The target was a VOC domain-containing protein.

Target sequence: MKLQHVTVPIPHDGGDAARAFYGGLLGLEERDVLPALDPSRFIWFRVGGERELHLMLTDEPPPERPHFCLVTETLEEHAALRARLEGSGVATRDGTQLVGRLRFTCRDPFGNLIELAHLLD

Starting nanobody, numbered sequentially along the chain: QVQLQESGGGLVQAGGSLRLSCAASGRTSSIKFMGWFRQAPGKEREFVATVDSGGSITVYADFVKGRFTLSRDNAKNMVYLQMNSLKPEDTAVYYCGASRKYIKPWEEEYYDYWGQGTQVTVSS

The two are predicted to dock like this:
């Protein structure tokens, strides 16, 4: 089996801020939600191939420690992404050093924890 | 159907400051990012800074962080680029751009509207 998507919560009025962050700052491409779903309750992004990140507009707060990881294809992209986040005022934190990967964490505007990594050969 | 007008360019000595302004008019409700690119003679247009319509994020090119500050006045549909500690290398035509998309606002291909540009010249 394969991971196809994850879903994280955002507030009901958070759609524009979410698009600015995930589309504008992270560079993820938005896609239409499937026709059976209410587009006022979901925002979907592509995250590589047929994988997706789903945002659910809800009253539920973001979890504090549960997170997902996005990886960049190159080391240059990883460094540029971190510089872009920090330059925009988004706090970043180094994770524990792990063999074979570089990583840091940040939070989206609502508090969802995100790991950003580059996998070394 | 969106028009952008830059102002505030001019000649300044190295170490000096300028404030660029960009006014948007027309169907401005479609704008998602508004910001600045620049082009020196013989070079490609390069990203400087941009801000989203909600004011929730501001993105700067690496070379301008700490010296330039982008701000937005939503009531007037204006963005301002405060440029401090100017260097001769900052000499360029500065273009205001507006994008209707929430994607990669540091890439000029996603910008739908452009102003005519304002010249900034920094003398040594």
């Amino acid at each position: 089996m394969k991971l196809q998507h994850v879903t994280v919560p955002i507030p009901h009025d958070g759609g524009d801020a979410a698009r600015a962050f995930y589309g504008g700052l992270l560079g993820l491409e938005e896609r239409d939600v499937l026709p059976a779903l209410d587009p006022s309750r979901f925002i979907w992004f592509r995250v590589g191939g047929e994988r997706e990140l789903h945002l659910m507009l809800t009253d539920e707060p973001p979890p504090e420690r549960p997170h997902f990881c996005l990886v960049t294809e190159t080391l240059e992209e990883h460094a540029a992404l971190r510089a872009r986040l920090e330059g925009s005022g988004v706090a970043t934190r180094d994770g524990t050093q792990l063999v074979g990967r570089l990583r840091f964490t940040c939070r989206d505007p609502f508090g969802n924890l995100i790991e950003l990594a580059h996998l070394l050969d | 159907q969106v028009q952008l007008q830059e102002s505030g360019g001019g000649l300044v000595q190295a170490g000096g400051s300028l404030r660029l302004s960009c006014a948007a008019s027309g169907r401005t409700s479609s704008i998602k990012f508004m910001g600045w690119f620049r082009q020196a003679p013989g070079k490609e247009r390069e990203f400087v800074a941009t801000v989203d319509s909600g004011g929730s994020i501001t993105v700067y090119a690496d070379f301008v962080k700490g010296r330039f500050t982008l701000s937005r006045d939503n009531a007037k549909n204006m963005v301002y680029l405060q440029m401090n500690s100017l260097k001769p290398e900052d000499t360029a035509v500065y273009y205001c751009g507006a994008s209707r998309k929430y994607i990669k606002p540091w890439e000029e291909e996603y910008y739908d509207y452009w102003g005519q540009g304002t010249q900034v010249t920094v003398s040594s």

All structures and outcomes here were computed, and none was measured in an experiment.

## Step 1: Trp106Tyr

Trp106, in the nanobody's CDR3, rested against the target's Leu25 and Arg84. Replacing it with tyrosine improved predicted binding, and this variant became the parent. Tyr106 kept an aromatic ring against Arg84 and added a hydrogen bond to it, which probably explains the gain. Elsewhere, binder Phe33 picked up target Ala20, while binder Ile103 shifted from target Glu29 to Gly27.

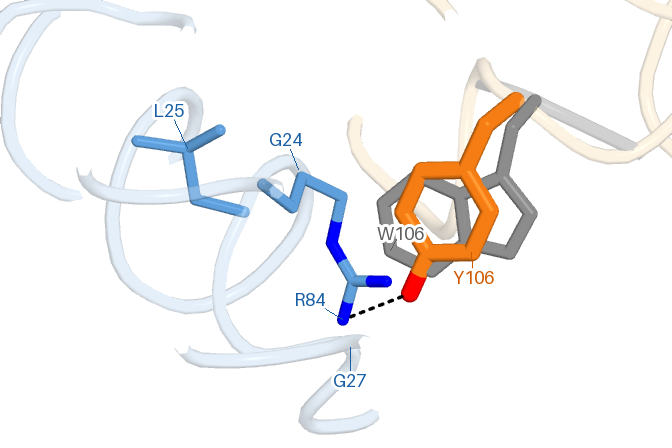
Trp106Tyr, with the old side chain in gray, the new one in orange, and target Gly24, Leu25, Gly27 and Arg84 in blue. Only one of the repeated predictions is pictured each time, with dashes for its possible hydrogen bonds; the text counts only contacts that most of the models share.

## Step 2: Tyr106Asn

The parent's Tyr106, which both touched and hydrogen-bonded to target Arg84, was changed to asparagine. Predicted affinity decreased sharply, so tyrosine stayed. No reliable bound arrangement emerged. Asparagine can form hydrogen bonds, but it presumably lacked the reach and broad surface of the ring.

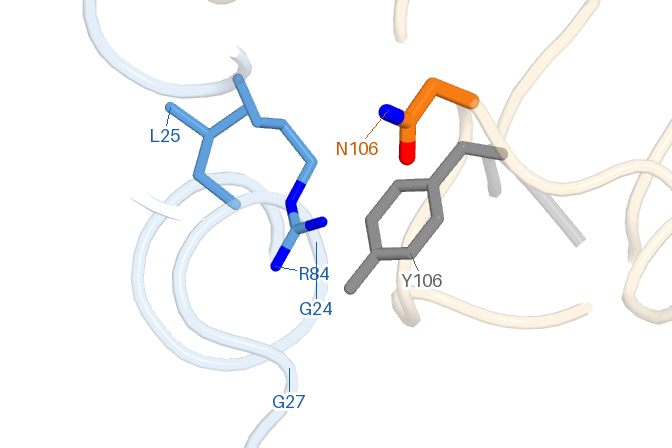
Tyr106Asn beside target Gly24, Leu25, Gly27 and Arg84.

## Step 3: Phe33Val

Phe33 in CDR1 covered the target's Ala20 and Gly24. With valine there, predicted binding was greatly reduced, and the mutation was dropped. Val33 made no lasting contact with the target, and new interactions elsewhere, including a hydrogen bond from binder Tyr102 to target Asp16, did not compensate. Alanine and glycine hardly project from a helix, so reaching them likely required a larger side chain.

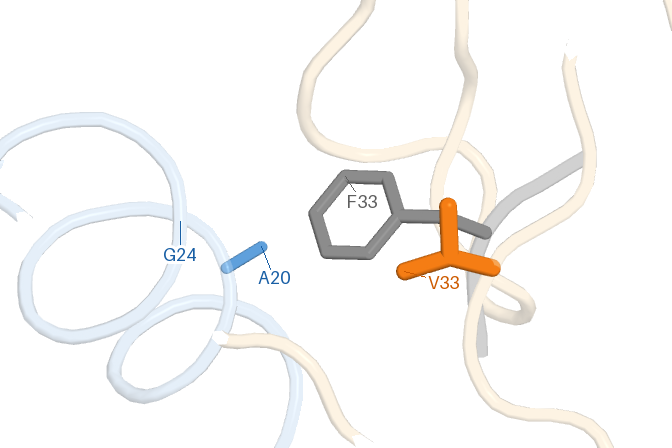
Phe33Val with target Ala20 and Gly24.

## Step 4: Pro105His

Histidine replaced Pro105, a CDR3 residue that sat against target Gly24. The result was a large decrease in predicted affinity, leaving the parent in place. The variant could not be positioned on the target with confidence. One plausible reason is that an imidazole ring was too bulky for a spot so close to the helix backbone.

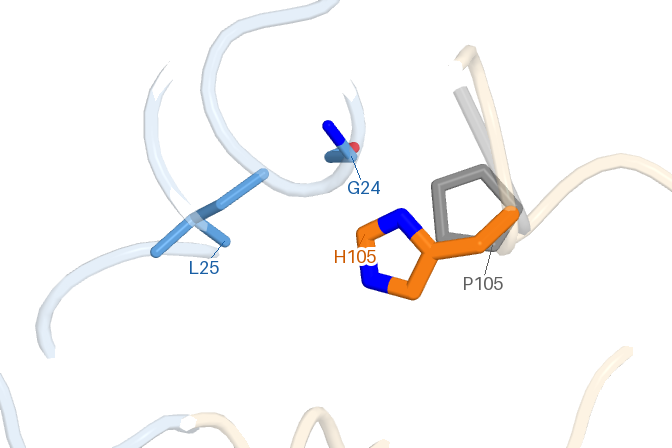
Pro105His near target Gly24 and Leu25.

## Step 5: Lys104Leu

Lys104 in CDR3 touched target Gly27 and shared a backbone-to-backbone hydrogen bond with target Gly23. Mutation to leucine strongly reduced predicted binding and was not kept. The modelled complex was too uncertain to interpret. Leucine has the same backbone groups, so the parent's hydrogen bond alone does not explain the loss; perhaps a branched, nonpolar side chain suited the loop less than flexible, charged lysine.

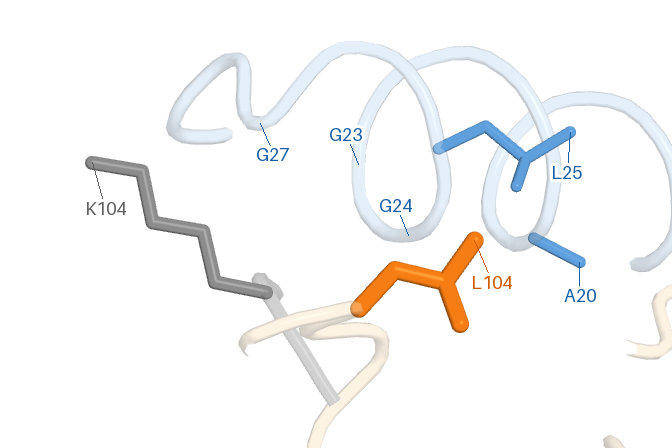
Lys104Leu laid onto the parent's pose, with target Gly23, Gly24 and Gly27 among the residues shown.

## Step 6: Ile103Tyr

CDR3's Ile103, which leaned on target Gly27, was exchanged for tyrosine. Predicted affinity increased, and the new parent carried both Tyr103 and Tyr106. Tyr103 extended along the target loop, contacting Gly27, Leu28 and Glu29. Its long, flat side chain probably covered this stretch more fully than isoleucine could.

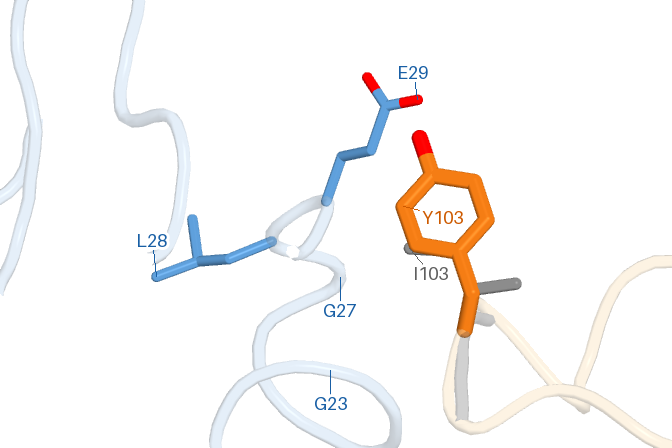
Ile103Tyr alongside target Gly23, Gly27, Leu28 and Glu29.

## Step 7: Ser29Asp

Ser29 in CDR1 had no persistent contact with the target. Changing it to aspartate left predicted binding essentially unchanged, and the parent kept serine. Asp29 did not engage the target either, so the added negative charge apparently had little to act on.

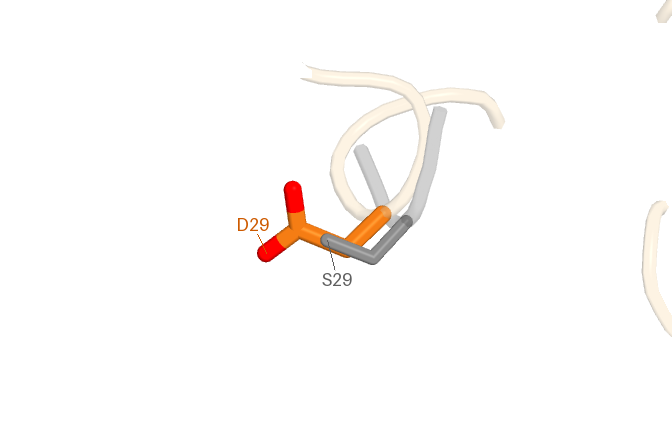
Ser29Asp, with no target residue near enough to be drawn.

## Step 8: Ile57Pro

Proline took the place of Ile57, a CDR2 residue lying against target Ala20 and Leu25. Predicted affinity fell steeply, and isoleucine was retained. Pro57 still touched the same residues, so the contacts do not account for the result. Proline restricts the backbone and removes its amide hydrogen, which may have strained this part of CDR2.

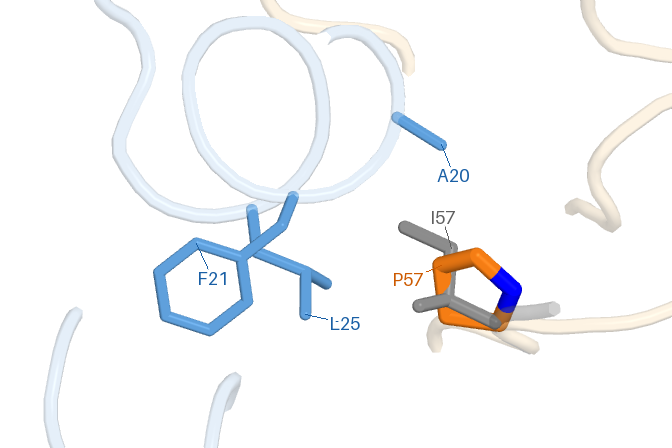
Ile57Pro with target Ala20, Phe21 and Leu25.

## Step 9: Tyr102Ser

Tyr102 in CDR3 lay across the target's Arg19 and Ala20. Shortening it to serine reduced predicted binding by a wide margin, so the parent stood. Ser102 still reached Arg19 but no longer met Ala20. Both side chains carry a hydroxyl, which suggests that the ring's length and surface were what mattered.

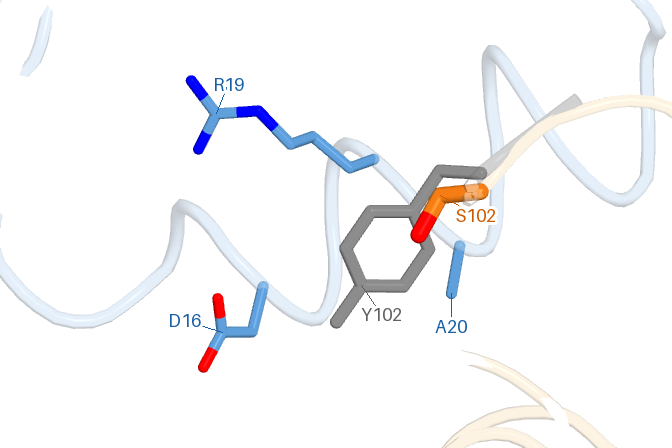
Tyr102Ser next to target Asp16, Arg19 and Ala20.

## Step 10: Tyr106Leu

This step put leucine in place of binder Tyr106, the ring that lay against target Arg84 and hydrogen-bonded to it. A large drop in predicted affinity followed, and leucine was discarded. No dependable binding mode was found. Since both leucine and asparagine fared badly where tryptophan had been workable, the position seemed to need an aromatic ring, which can offer arginine a flat face.

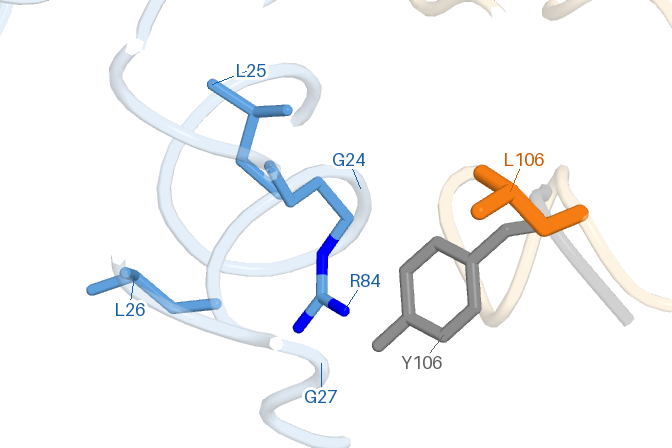
Tyr106Leu among target Gly24, Leu25, Leu26, Gly27 and Arg84.

## Step 11: Tyr103Lys

Binder Tyr103, spanning target Gly27 through Glu29, was mutated to lysine. Predicted binding was much reduced, and tyrosine remained. Although lysine might have been expected to pair with Glu29, it only grazed target Gly23 and Gly24. The backbone hydrogen bond between binder Lys104 and target Gly23 also disappeared, suggesting that packing at position 103 helped hold its neighbor in place.

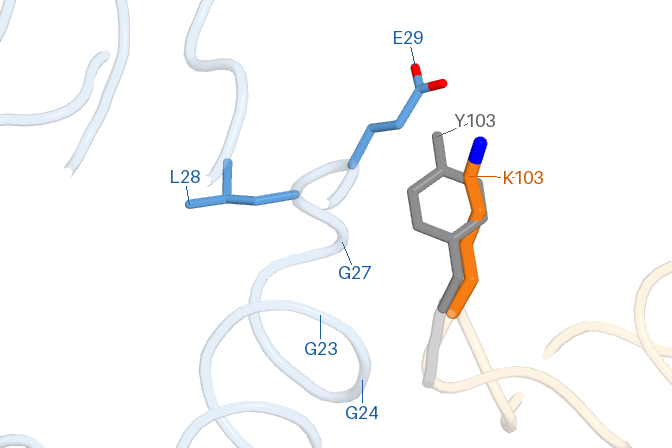
Tyr103Lys with target Gly23, Gly24 and Gly27 through Glu29.

## Step 12: Pro105Tyr

The nanobody's Pro105, still resting on target Gly24, was replaced by tyrosine. Predicted affinity decreased substantially, and the mutation was not carried forward. Tyr105 touched target Gly24 and Leu25 and formed a backbone-to-backbone hydrogen bond with Gly24, as did binder Lys104. In CDR2, however, Val59 traded target Leu25 and Arg84 for Ser88, and Thr58 lost its backbone hydrogen bond to Ser88. Accommodating the large ring probably shifted the nanobody at a cost that outweighed the local gains.

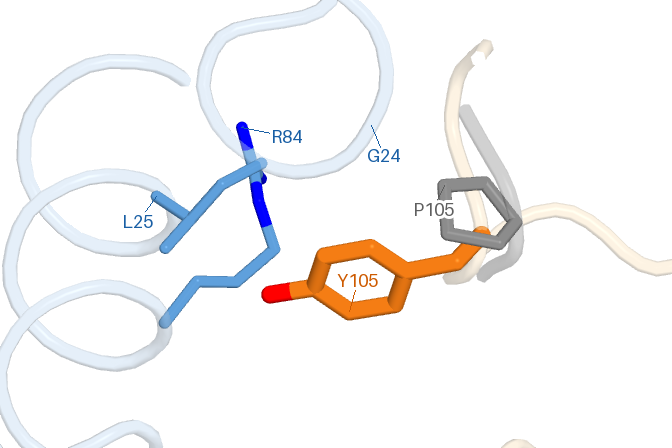
Pro105Tyr near target Gly24, Leu25 and Arg84.

## Step 13: Phe33Thr

Threonine was substituted for Phe33, the CDR1 ring over target Ala20 and Gly24. This greatly reduced predicted binding, so phenylalanine stayed. Like valine, Thr33 had no stable hold on the target, and binder Tyr102 again gained a hydrogen bond to target Asp16. Similar losses with a polar and a nonpolar side chain of about the same size pointed to insufficient reach.

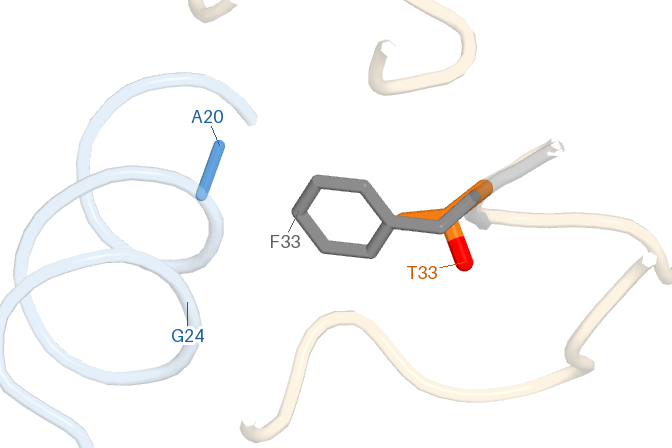
Phe33Thr beside target Ala20 and Gly24.

## Step 14: Tyr102Glu

Binder Tyr102, in contact with target Arg19 and Ala20, became glutamate. Predicted affinity was far lower than for the parent, which was kept. The variant had no trustworthy placement, so there was no evidence for a salt bridge to Arg19. As with serine, losing the ring was a likely cause, and repulsion from target Asp16 may have added to it.

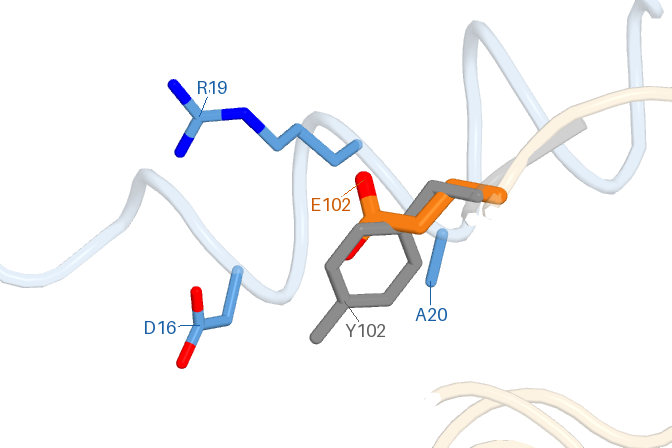
Tyr102Glu laid onto the parent's pose, with target Asp16, Arg19 and Ala20.

## Step 15: Pro105Ala

Pro105, the CDR3 residue against target Gly24, was changed to alanine. Predicted binding improved, and the mutation was kept. Ala105 preserved the contact and added a backbone-to-backbone hydrogen bond with Gly24. Unlike proline, alanine has an amide hydrogen to donate, and it probably supplied this without the crowding of histidine or tyrosine.

The nanobody's framework also joined in: Tyr60 touched target Gly87, and Asp62 met target Ala83. A backbone hydrogen bond to target Ser88 now came from binder Tyr60 instead of Thr58.

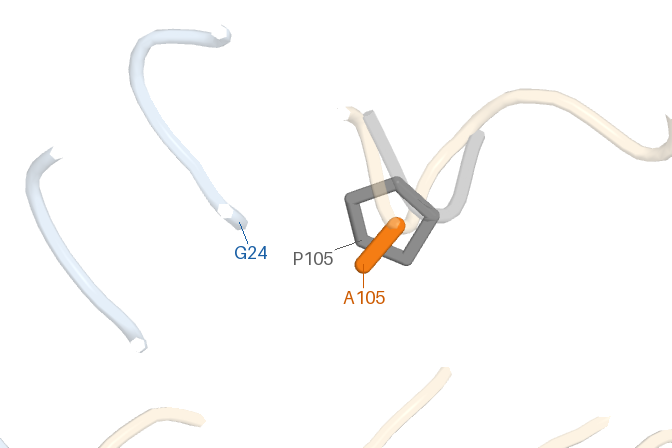
Pro105Ala with target Gly24.

## The best design and what the target favored

The best design combined Ile103Tyr, Pro105Ala and Trp106Tyr. Its predicted binding was greatly improved over the starting nanobody, and its interface was modelled with confidence.

Final sequence: QVQLQESGGGLVQAGGSLRLSCAASGRTSSIKFMGWFRQAPGKEREFVATVDSGGSITVYADFVKGRFTLSRDNAKNMVYLQMNSLKPEDTAVYYCGASRKYYKAYEEEYYDYWGQGTQVTVSS

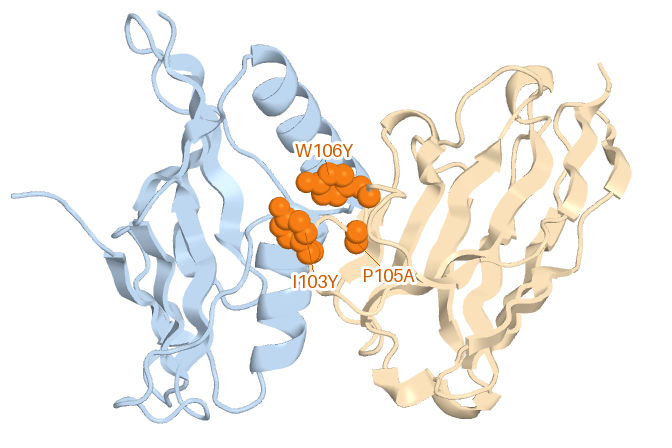
The whole final complex, with the target in pale blue, the nanobody in pale orange and the side chains that differ from the start as orange spheres.

The predictions favored a binder that laid aromatic rings over the target's small helical residues and their surroundings: Phe33 on Ala20 and Gly24, Tyr102 on Arg19 and Ala20, and Tyr103 along the loop from Gly27 to Glu29. Binder position 106 did best with tyrosine, which in the final design touched target Leu25 and Arg84 and hydrogen-bonded to the latter.

Between these rings, the CDR3 backbone bonded directly to target Gly23 and Gly24, with lysine preferred over leucine at 104 and small alanine best at 105. In CDR2, aliphatic Ile57 covered target Ala20, Phe21 and Leu25, while Val59, which was never varied, met Leu25 and Arg84.

The predictions argued against short side chains at binder position 33, non-aromatic replacements at 102 or 106, lysine at 103, bulky rings at 105 and proline at 57. At both 102 and 103, a ring that covered the surface was favored over a charge opposite to that of a nearby target residue.